Target, a DUF5659 domain-containing protein from Arcobacteraceae: MNNKTTHLINILTQLLDGKKLSSIDIRASNSNQYFCTIKNNGIELIEVIKPNLTNRGYHLERRLNLSDDNLKKAKQYLDKLKGIV

Starting antibody Fv: VH: DVQLQESGPSLVKPSQTLSLTCSVTGDSVRYFEYSWIRKFPGNRLEYMGYVLAVKLSEYNPSLKSRISITRDTSKNQYYLDLNSVTTEDTATYYCANSSSEYWGQGTLVTVSA VL: DIVLTQSPATLSVTPGNSVSLSCRASQSVVDFLHWYQQKSHESPRLLIKYASESVSGIPSRFRGRGRGTRFRLSINSVETEDFGMYFCQQTLGKHQTFGGGTKLEIK

Computed backbone of the complex, before any changes:
């Protein structure tokens, strides 16, 4: 299993647990690519711009859209990444 | 924070259905995936299955013929039904969220004639 | 199913000493391996997630390492509240499984 797939599994698991995630919460460089991949697989994310605590910059906070259909899609994608049906 | 609490009978007769409820309170609880885990005498843990939506549940294959895990979103409650129990189903039953950061207190269910 | 084998079954230690607990998987689980503590009459408590990731509220004396099929939980300078059962769990396989546990007891 490659590093991209491992990171995707990790991110999806946390999102399905109701967590809000930003690039600072991901243990990989260029973490925006993983959120893009998730969205490209038909999973809707709610993205909120948050000001950085220590400077004038901003970051995106992401969570799953909470509809039952979206949660089902997210779980199905997670299962596919893990190599299960 | 999220709080989970199991409830149901502490004694069930063989061949009956064991039915437990997990009541969940706290932020955003209706959108979490919830699991049931049981601990047998002798400290062996068994993952039983989960529910995310009414039609999206998955079960341990050893239990698949007799288990049902469901939810009632309006009550923030999750249910375990285990049919045709035997004394080997005597265990402490826990509900937990998918990341296993939050666990209920556990409820001991004894299956005895 | 992925079998997790924990060793030793029982580990006796004097408080202040350090220990290392082993979990071996029957096939690779990458880093999808988590550690729990369970004391008598309590619910399991998550200690380490994803082999080595710290969990909020868990003392830093608990550390995990490993990848693939071999994992260890280290407890640096064991304290009296640390005695109890320790379980590993994998979440990569089709069905989640737990190890048989290691009992940590006072020597």
């Amino acid at each position: 299993m490659n590093n991209k797939t491992t990171h995707l599994i990790n991110i999806l698991t946390q999102l399905l647990d109701g967590k809000k995630l930003s690039s600072i919460d991901i243990r990989a460089s260029n973490s925006n690519q993983y959120f893009c991949t998730i969205k490209n697989n038909g999973i809707e994310l709610i993205e909120v711009i948050k000001p950085n605590l220590t400077n004038r910059g901003y970051h995106l906070e992401r969570r799953l859209n909470l509809s039952d259909d979206n949660l089902k899609k997210a779980k199905q994608y997670l299962d596919k990444l893990k190599g299960i049906v | 924070d999220v709080q989970l609490q199991e409830s149901g009978p502490s004694l069930v007769k063989p061949s009956q259905t064991l039915s437990l409820t997990c009541s969940v309170t706290g932020d955003s609880v209706r959108y979490f995936e919830y699991s049931w885990i049981r601990k047998f005498p002798g400290n062996r843990l068994e993952y039983m299955g989960y529910v995310l939506a009414v039609k999206l549940s998955e079960y341990n294959p050893s239990l698949k013929s007799r288990i049902s895990i469901t939810r009632d979103t309006s009550k923030n409650q999750y249910y375990l039904d285990l049919n045709s129990v035997t004394t080997e189903d005597t265990a402490t039953y826990y509900c937990a969220n998918s990341s296993s950061e939050y666990w209920g207190q556990g409820t001991l269910v004894t299956v005895s004639a | 199913d992925i079998v997790l084998t924990q060793s030793p079954a029982t580990l006796s230690v004097t408080p202040g000493n350090s220990v290392s607990l082993s979990c071996r998987a029957s096939q690779s689980v990458v880093d999808f391996l988590h550690w729990y503590q369970q004391k008598s009459h309590e619910s399991p408590r998550l200690l380490i997630k994803y082999a080595s990731e710290s969990v909020s509220g868990i003392p830093s004396r608990f550390r995990g390492r490993g990848r693939g099929t071999r994992f260890r939980l280290s407890i640096n300078s064991v304290e009296t509240e640390d005695f109890g059962m320790y379980f590993c769990q994998q979440t990569l396989g089709k069905h989640q499984t737990f190890g048989g546990g290691t009992k940590l007891e006072i020597k």

Binder residues carry the prefix H: (heavy) or L: (light) and are numbered sequentially along each chain; residues without a prefix belong to the target. All structures were modeled, and every binding outcome is a prediction drawn from those models, not a measurement.

The site was largely helical. In the starting design, CDR-H1 and CDR-H3 lay around Asp17 and the adjoining loop residue Gly18, while CDR-H2 rested against the helix bearing Leu71, Lys72 and Lys75. The light chain covered Met1, Thr6 and Ile9 near the N-terminus and Lys82 and Ile84 near the C-terminus. This design served as the first lead.

The first candidate changed L:Leu92 to Glu, and predicted binding was reduced. The leucine had lain against Met1 and Lys82, and the variant could not be placed reliably. A carboxylate probably suited this contact less well than a hydrophobic side chain, despite the nearby lysine.

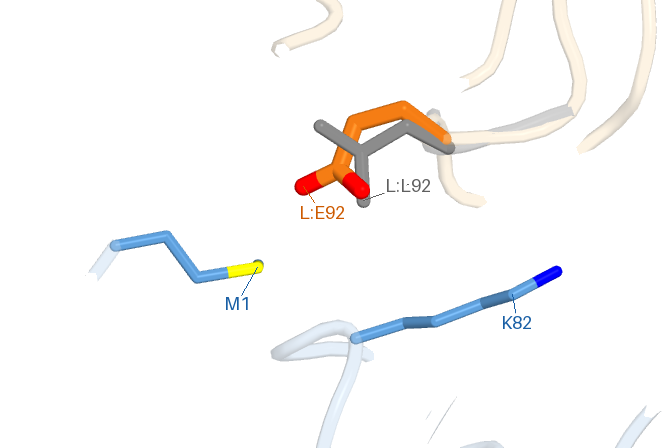
L:Leu92 to Glu, overlaid on the lead's pose near Met1 and Lys82, with the old side chain gray, the new one orange and target residues blue. In every panel, a dashed line is a polar contact in that particular model; the description keeps to bonds found in a majority of the models.

Substituting H:Tyr31 to Asn was computed to be unfavorable. The tyrosine had made no consistent contact with the target, and the variant's pose was uncertain, so the contacts did not explain the loss.

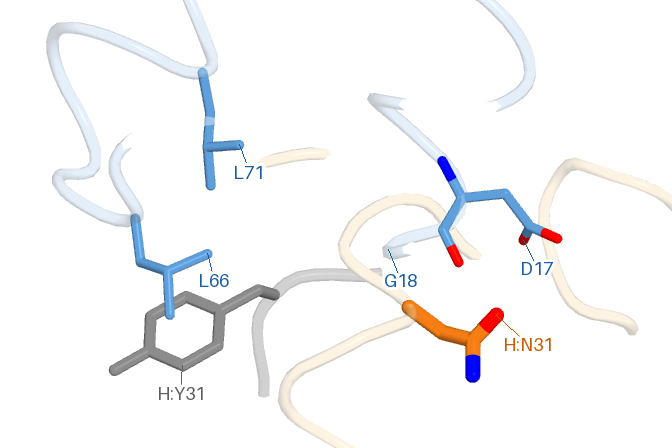
H:Tyr31 to Asn, overlaid on the lead's pose near Asp17, Gly18, Leu66 and Leu71.

Together, H:Ser99 to Asn and H:Glu101 to Asp were predicted to destabilize the complex. The serine had hydrogen-bonded to Asp17, and the glutamate had sat close to that same negative charge. No dependable pose emerged, but the pair may have disturbed the hydrogen bond while leaving the repulsion in place.

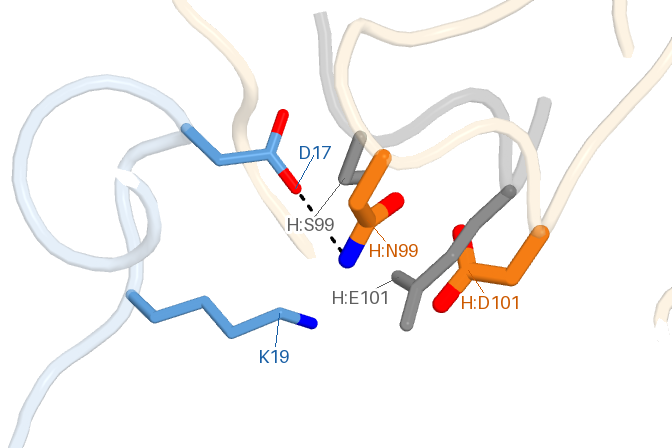
H:Ser99 to Asn and H:Glu101 to Asp, with Asp17 and Lys19.

H:Glu58 to Met was predicted to be deleterious. The glutamate had been near the like-charged Asp79, so removing its charge might have been expected to help. The variant's position remained unresolved, leaving the result unexplained.

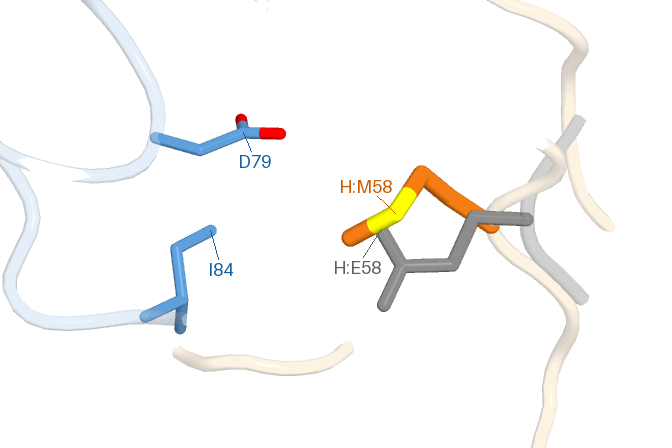
H:Glu58 to Met, overlaid on the lead's pose near Asp79 and Ile84.

With H:Leu52 to Val and L:Phe32 to Leu, predicted binding was essentially unchanged. The original residues had contacted Leu71 and Lys75, and Thr6 and Ile9, respectively. Both replacements were smaller but still hydrophobic, which may explain the tolerance, although the modeled pose was unreliable. The lead was kept.

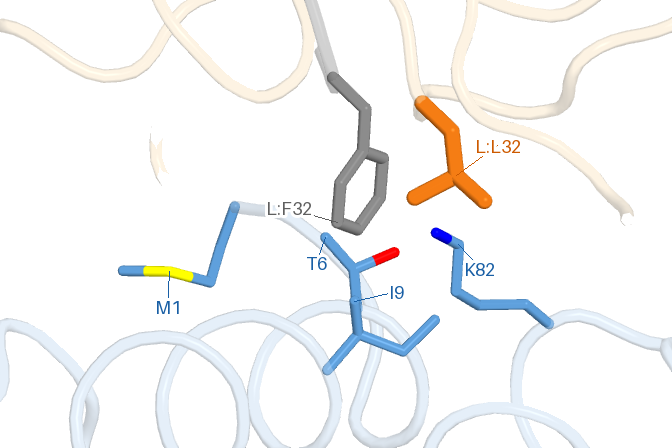
L:Phe32 to Leu, with Met1, Thr6, Ile9 and Lys82.

The substitution H:Phe32 to Pro was predicted to stabilize the complex. Whereas the phenylalanine had rested on Gly18, the proline nestled against Leu16, Asp17, Leu66 and Leu71. H:Leu52 also reached Leu16, and H:Ser99 gained a backbone hydrogen bond to Asp17. The compact, rigid ring probably let CDR-H1 settle onto the leucine patch. This candidate became the current lead.

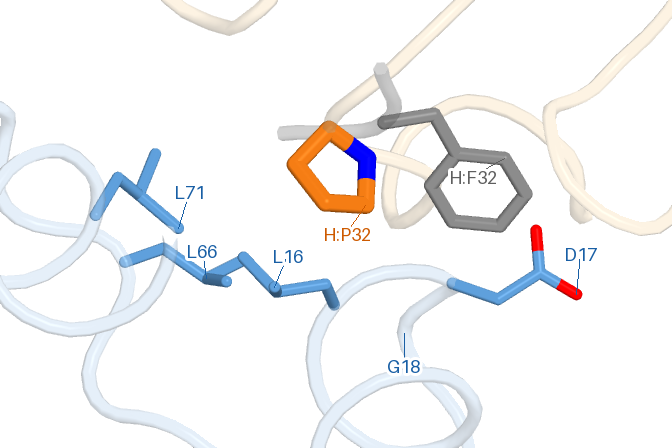
H:Phe32 to Pro, with Leu16, Asp17, Gly18, Leu66 and Leu71.

Combining H:Asn97 to Asp with H:Ser99 to Asp was computed to be strongly unfavorable. The asparagine had only grazed Asp17, while the serine had hydrogen-bonded to it. The variant had no trustworthy placement, and repulsion between the added carboxylates and Asp17 was a likely cause.

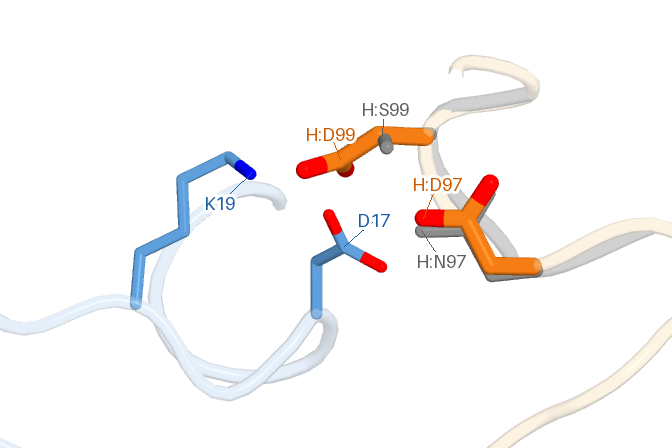
H:Asn97 to Asp and H:Ser99 to Asp, overlaid on the lead's pose near Asp17 and Lys19.

Predicted binding was reduced by H:Ala53 to Phe together with H:Ser98 to Lys. The alanine had lightly brushed Asp68, and the serine had hydrogen-bonded to Asp17. Although lysine complements aspartate in charge, either larger side chain may have crowded the interface; the uncertain model could not distinguish them.

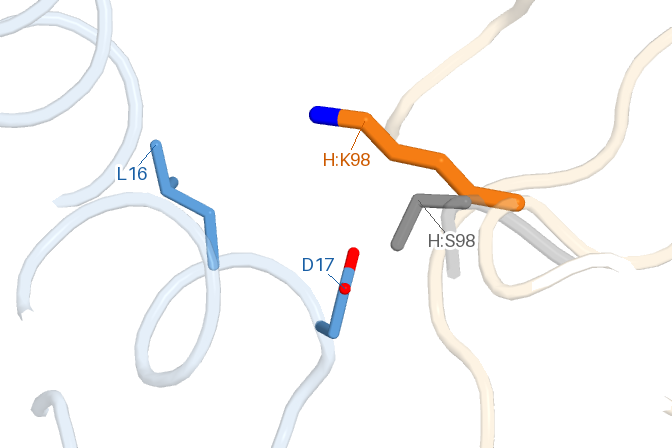
H:Ser98 to Lys, with Leu16 and Asp17.

The pair H:Pro32 to Ser and H:Ser98 to Asp was predicted to be very harmful. It removed the proline from the leucine patch and replaced a hydrogen-bond partner of Asp17 with a like charge. Either change could have accounted for the loss, and no clear binding mode was found.

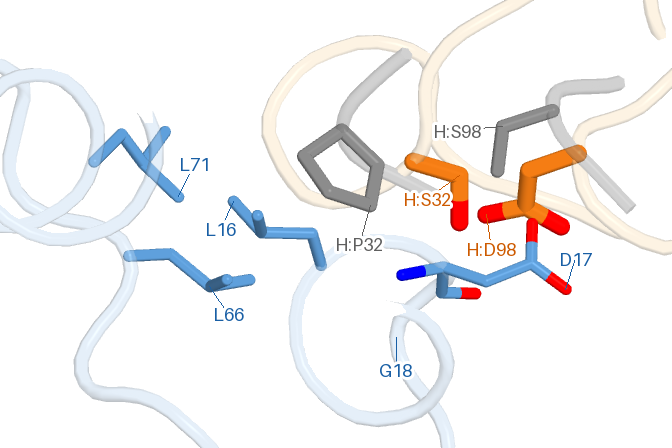
H:Pro32 to Ser and H:Ser98 to Asp, overlaid on the lead's pose near Leu16, Asp17, Leu66 and Leu71.

H:Val54 to Ser was predicted to be neutral and was not retained. Both side chains made only glancing contact with Asp68, consistent with a peripheral position that contributed little.

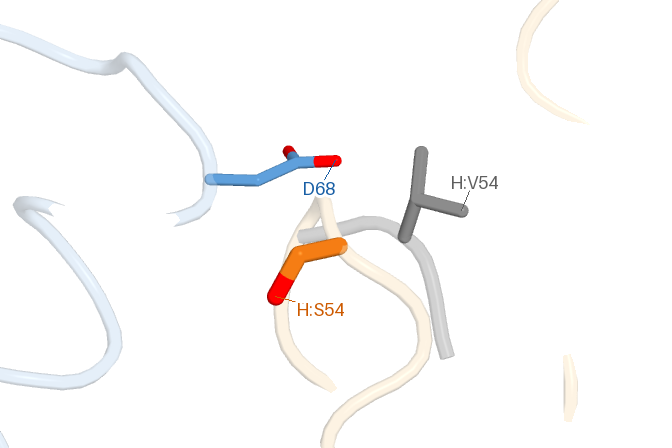
H:Val54 to Ser, with Asp68.

When L:Asp31 was changed to Asn, predicted binding improved. Each residue merely skimmed Thr6, so the contacts offered no explanation, though a neutral amide may have been easier to accommodate at the interface edge than a carboxylate. The substitution was carried into the current lead.

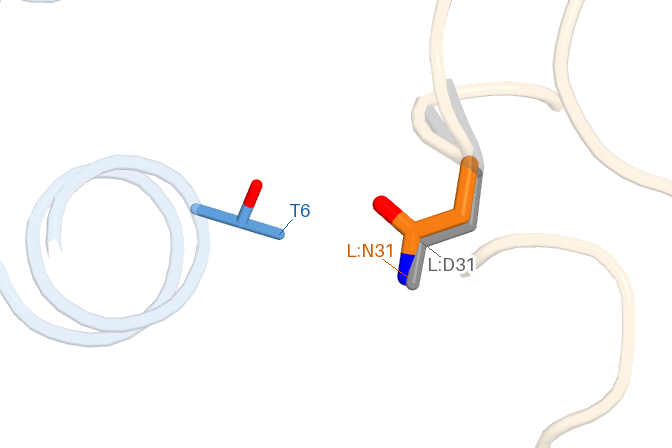
L:Asp31 to Asn, with Thr6.

A candidate carrying H:Glu33 to Asp and L:Val30 to Tyr was predicted to destabilize the complex markedly. The glutamate had formed a salt bridge with Lys75, and the valine had contacted Met1. The shorter acid may have fallen short of the lysine, or the tyrosine may have been too bulky, but the pose was too doubtful to tell.

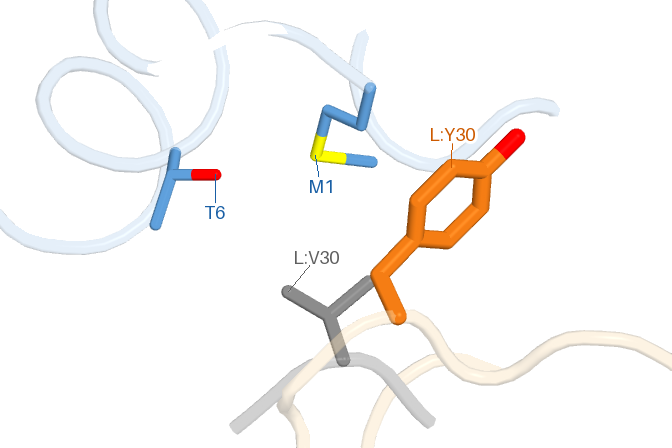
L:Val30 to Tyr, with Met1 and Thr6.

The charge reversal H:Glu33 to Arg was computed to be favorable. Position 33 gave up its salt bridge with Lys75 and formed one with Asp17, while H:Glu58 took over the pairing with Lys75. The contact of H:Tyr31 with Asp17 was lost, as were the hydrogen bonds from H:Ser99. Giving both target charges a complementary partner apparently outweighed those losses, and this became the current lead.

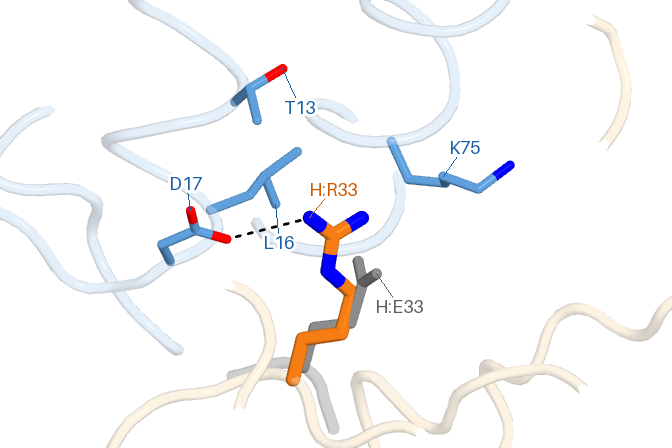
H:Glu33 to Arg, with Thr13, Leu16, Asp17 and Lys75.

L:Phe32 to Tyr was predicted to be strongly deleterious. The ring shifted from Thr6 and Ile9 to Ile9 and Asn10, and the tyrosine hydrogen-bonded to the Asn10 backbone. H:Glu58 also lost its packing against Lys75. The new bond evidently did not compensate, perhaps because accommodating the hydroxyl displaced the ring from a better fit.

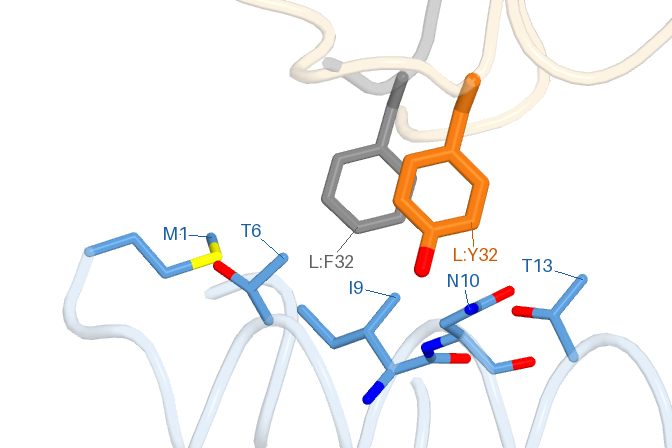
L:Phe32 to Tyr, with Met1, Thr6, Ile9, Asn10 and Thr13.

Pairing H:Arg33 to Tyr with L:Phe32 to Tyr sharply reduced predicted binding. This removed the charge needed for the Asp17 salt bridge and altered the ring facing Thr6 and Ile9, leaving no well-defined pose. Because the light-chain substitution had been damaging alone, the cost of losing the arginine could not be separated out.

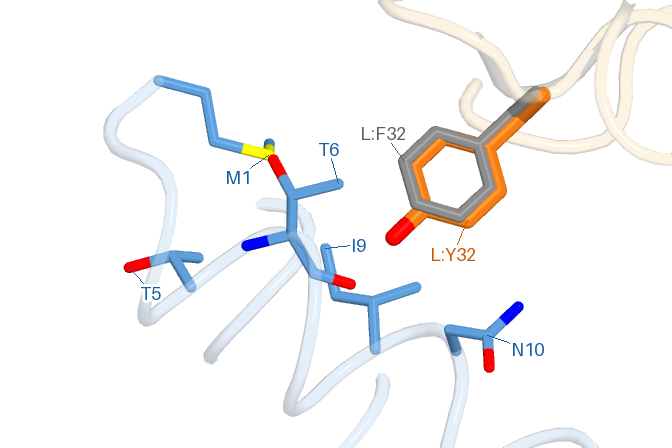
L:Phe32 to Tyr, overlaid on the lead's pose near Met1, Thr6, Ile9 and Asn10.

L:Phe32 to Leu combined with L:Leu92 to Phe was predicted to be beneficial. L:Phe92 kept the Met1 contact, took over Thr6 and Ile9, and made a backbone hydrogen bond to Lys82, while L:Leu32 moved along the helix to Asn10, Thr13 and Gln14. New hydrogen bonds joined H:Arg33 to the Leu16 backbone, H:Ser98 to the Asp17 backbone, and L:Tyr50 to Asp17. Lost were a salt bridge between H:Glu101 and Lys19, the backbone bond from L:Thr91 to Lys82, and the packing of H:Glu58 against Lys75. The exchange seemed to cover more of the helix, although neither substitution could be credited alone. Both entered the current lead.

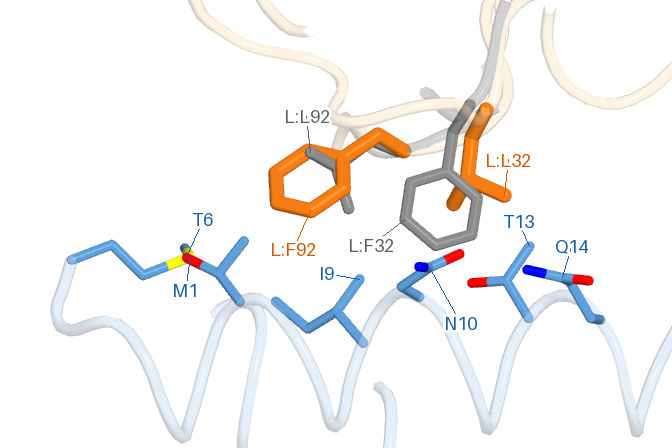
L:Phe32 to Leu and L:Leu92 to Phe, with the earlier binder overlaid on the new pose near Met1, Thr6, Ile9, Asn10, Thr13 and Gln14.

Introducing H:Arg30 to Ser and H:Ser100 to Arg was predicted to stabilize the complex. Position 30 stayed in marginal contact with Leu66, whereas position 100, previously without a persistent partner, formed a salt bridge with Asp17. That bridge was the likelier source of the gain, but the substitutions were not tested separately. Both were carried forward.

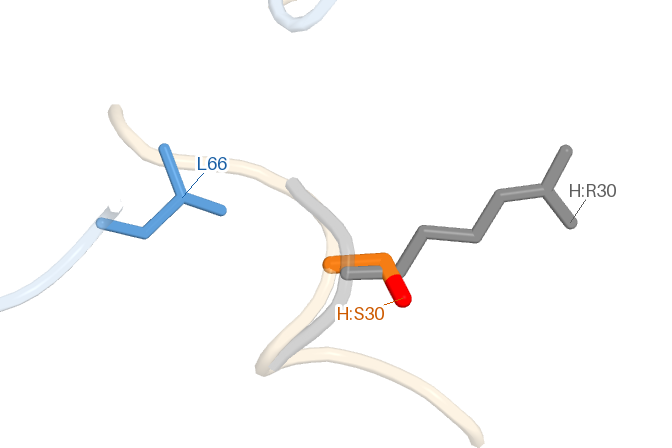
H:Arg30 to Ser, with Leu66.

H:Leu56 to Ile left predicted binding about the same. Either isomer lay against Lys72 and Lys75, presumably along their aliphatic stems, and H:Arg33 lost some packing with Asp17 at no evident cost. The current lead was retained.

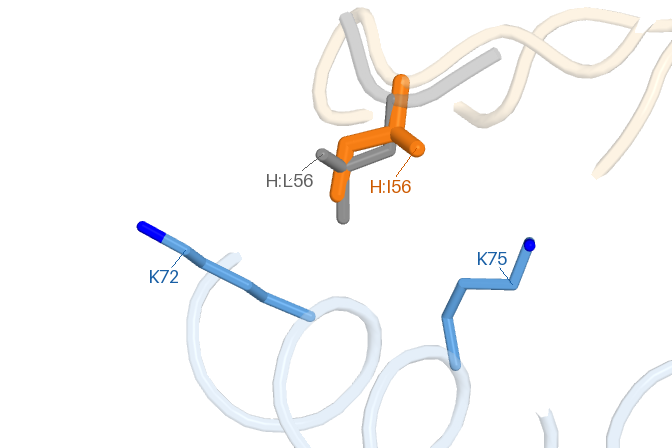
H:Leu56 to Ile, with Lys72 and Lys75.

The best design was therefore the candidate that had added H:Ser30 and H:Arg100 to the earlier H:Pro32, H:Arg33, L:Asn31, L:Leu32 and L:Phe92. Its interface was modeled with confidence, and its predicted binding was greatly improved over the start.

Final design: VH: DVQLQESGPSLVKPSQTLSLTCSVTGDSVSYPRYSWIRKFPGNRLEYMGYVLAVKLSEYNPSLKSRISITRDTSKNQYYLDLNSVTTEDTATYYCANSSREYWGQGTLVTVSA VL: DIVLTQSPATLSVTPGNSVSLSCRASQSVVNLLHWYQQKSHESPRLLIKYASESVSGIPSRFRGRGRGTRFRLSINSVETEDFGMYFCQQTFGKHQTFGGGTKLEIK

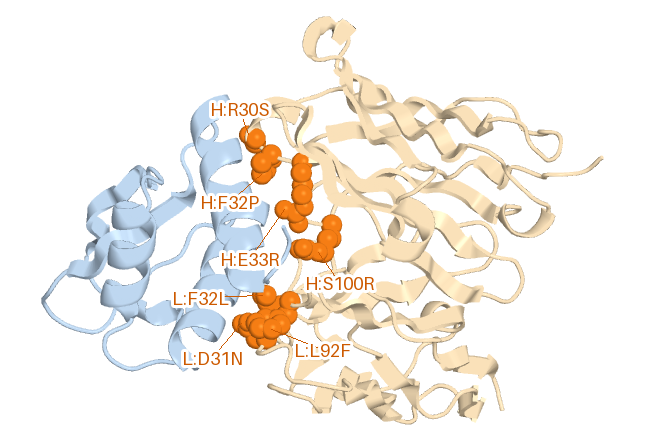
The final complex, with the target pale blue, the binder pale orange and side chains that differ from the start as orange spheres.

Overall, the predictions favored a binder centered on Asp17, with arginines at H:33 and H:100 forming salt bridges and H:Ser98 and L:Tyr50 supplying hydrogen bonds. Beside this polar center, they favored a compact proline at H:32 against Leu66 and Leu71. Lys72 and Lys75 were covered by the hydrophobic side chains of H:Tyr50, H:Leu52 and H:Leu56, and Lys75 was paired with H:Glu58, an acid worth keeping despite its proximity to Asp79.

On the light chain, the favored arrangement combined an aromatic ring at L:92 over Met1, Thr6 and Ile9 with leucine at L:32 along Asn10, Thr13 and Gln14. A neutral amide was preferred at L:31, which hydrogen-bonded to Asn10 in the final model. H:54 and H:56 tolerated the modest changes tried.

The predictions argued against glutamate at L:92, tyrosine at L:32, asparagine at H:31 and, from combined substitutions only, added acids in CDR-H3 near Asp17. Positive charge near Asp17 was not sufficient in itself, since the candidate with lysine at H:98 was also disfavored; its placement appeared to matter as well.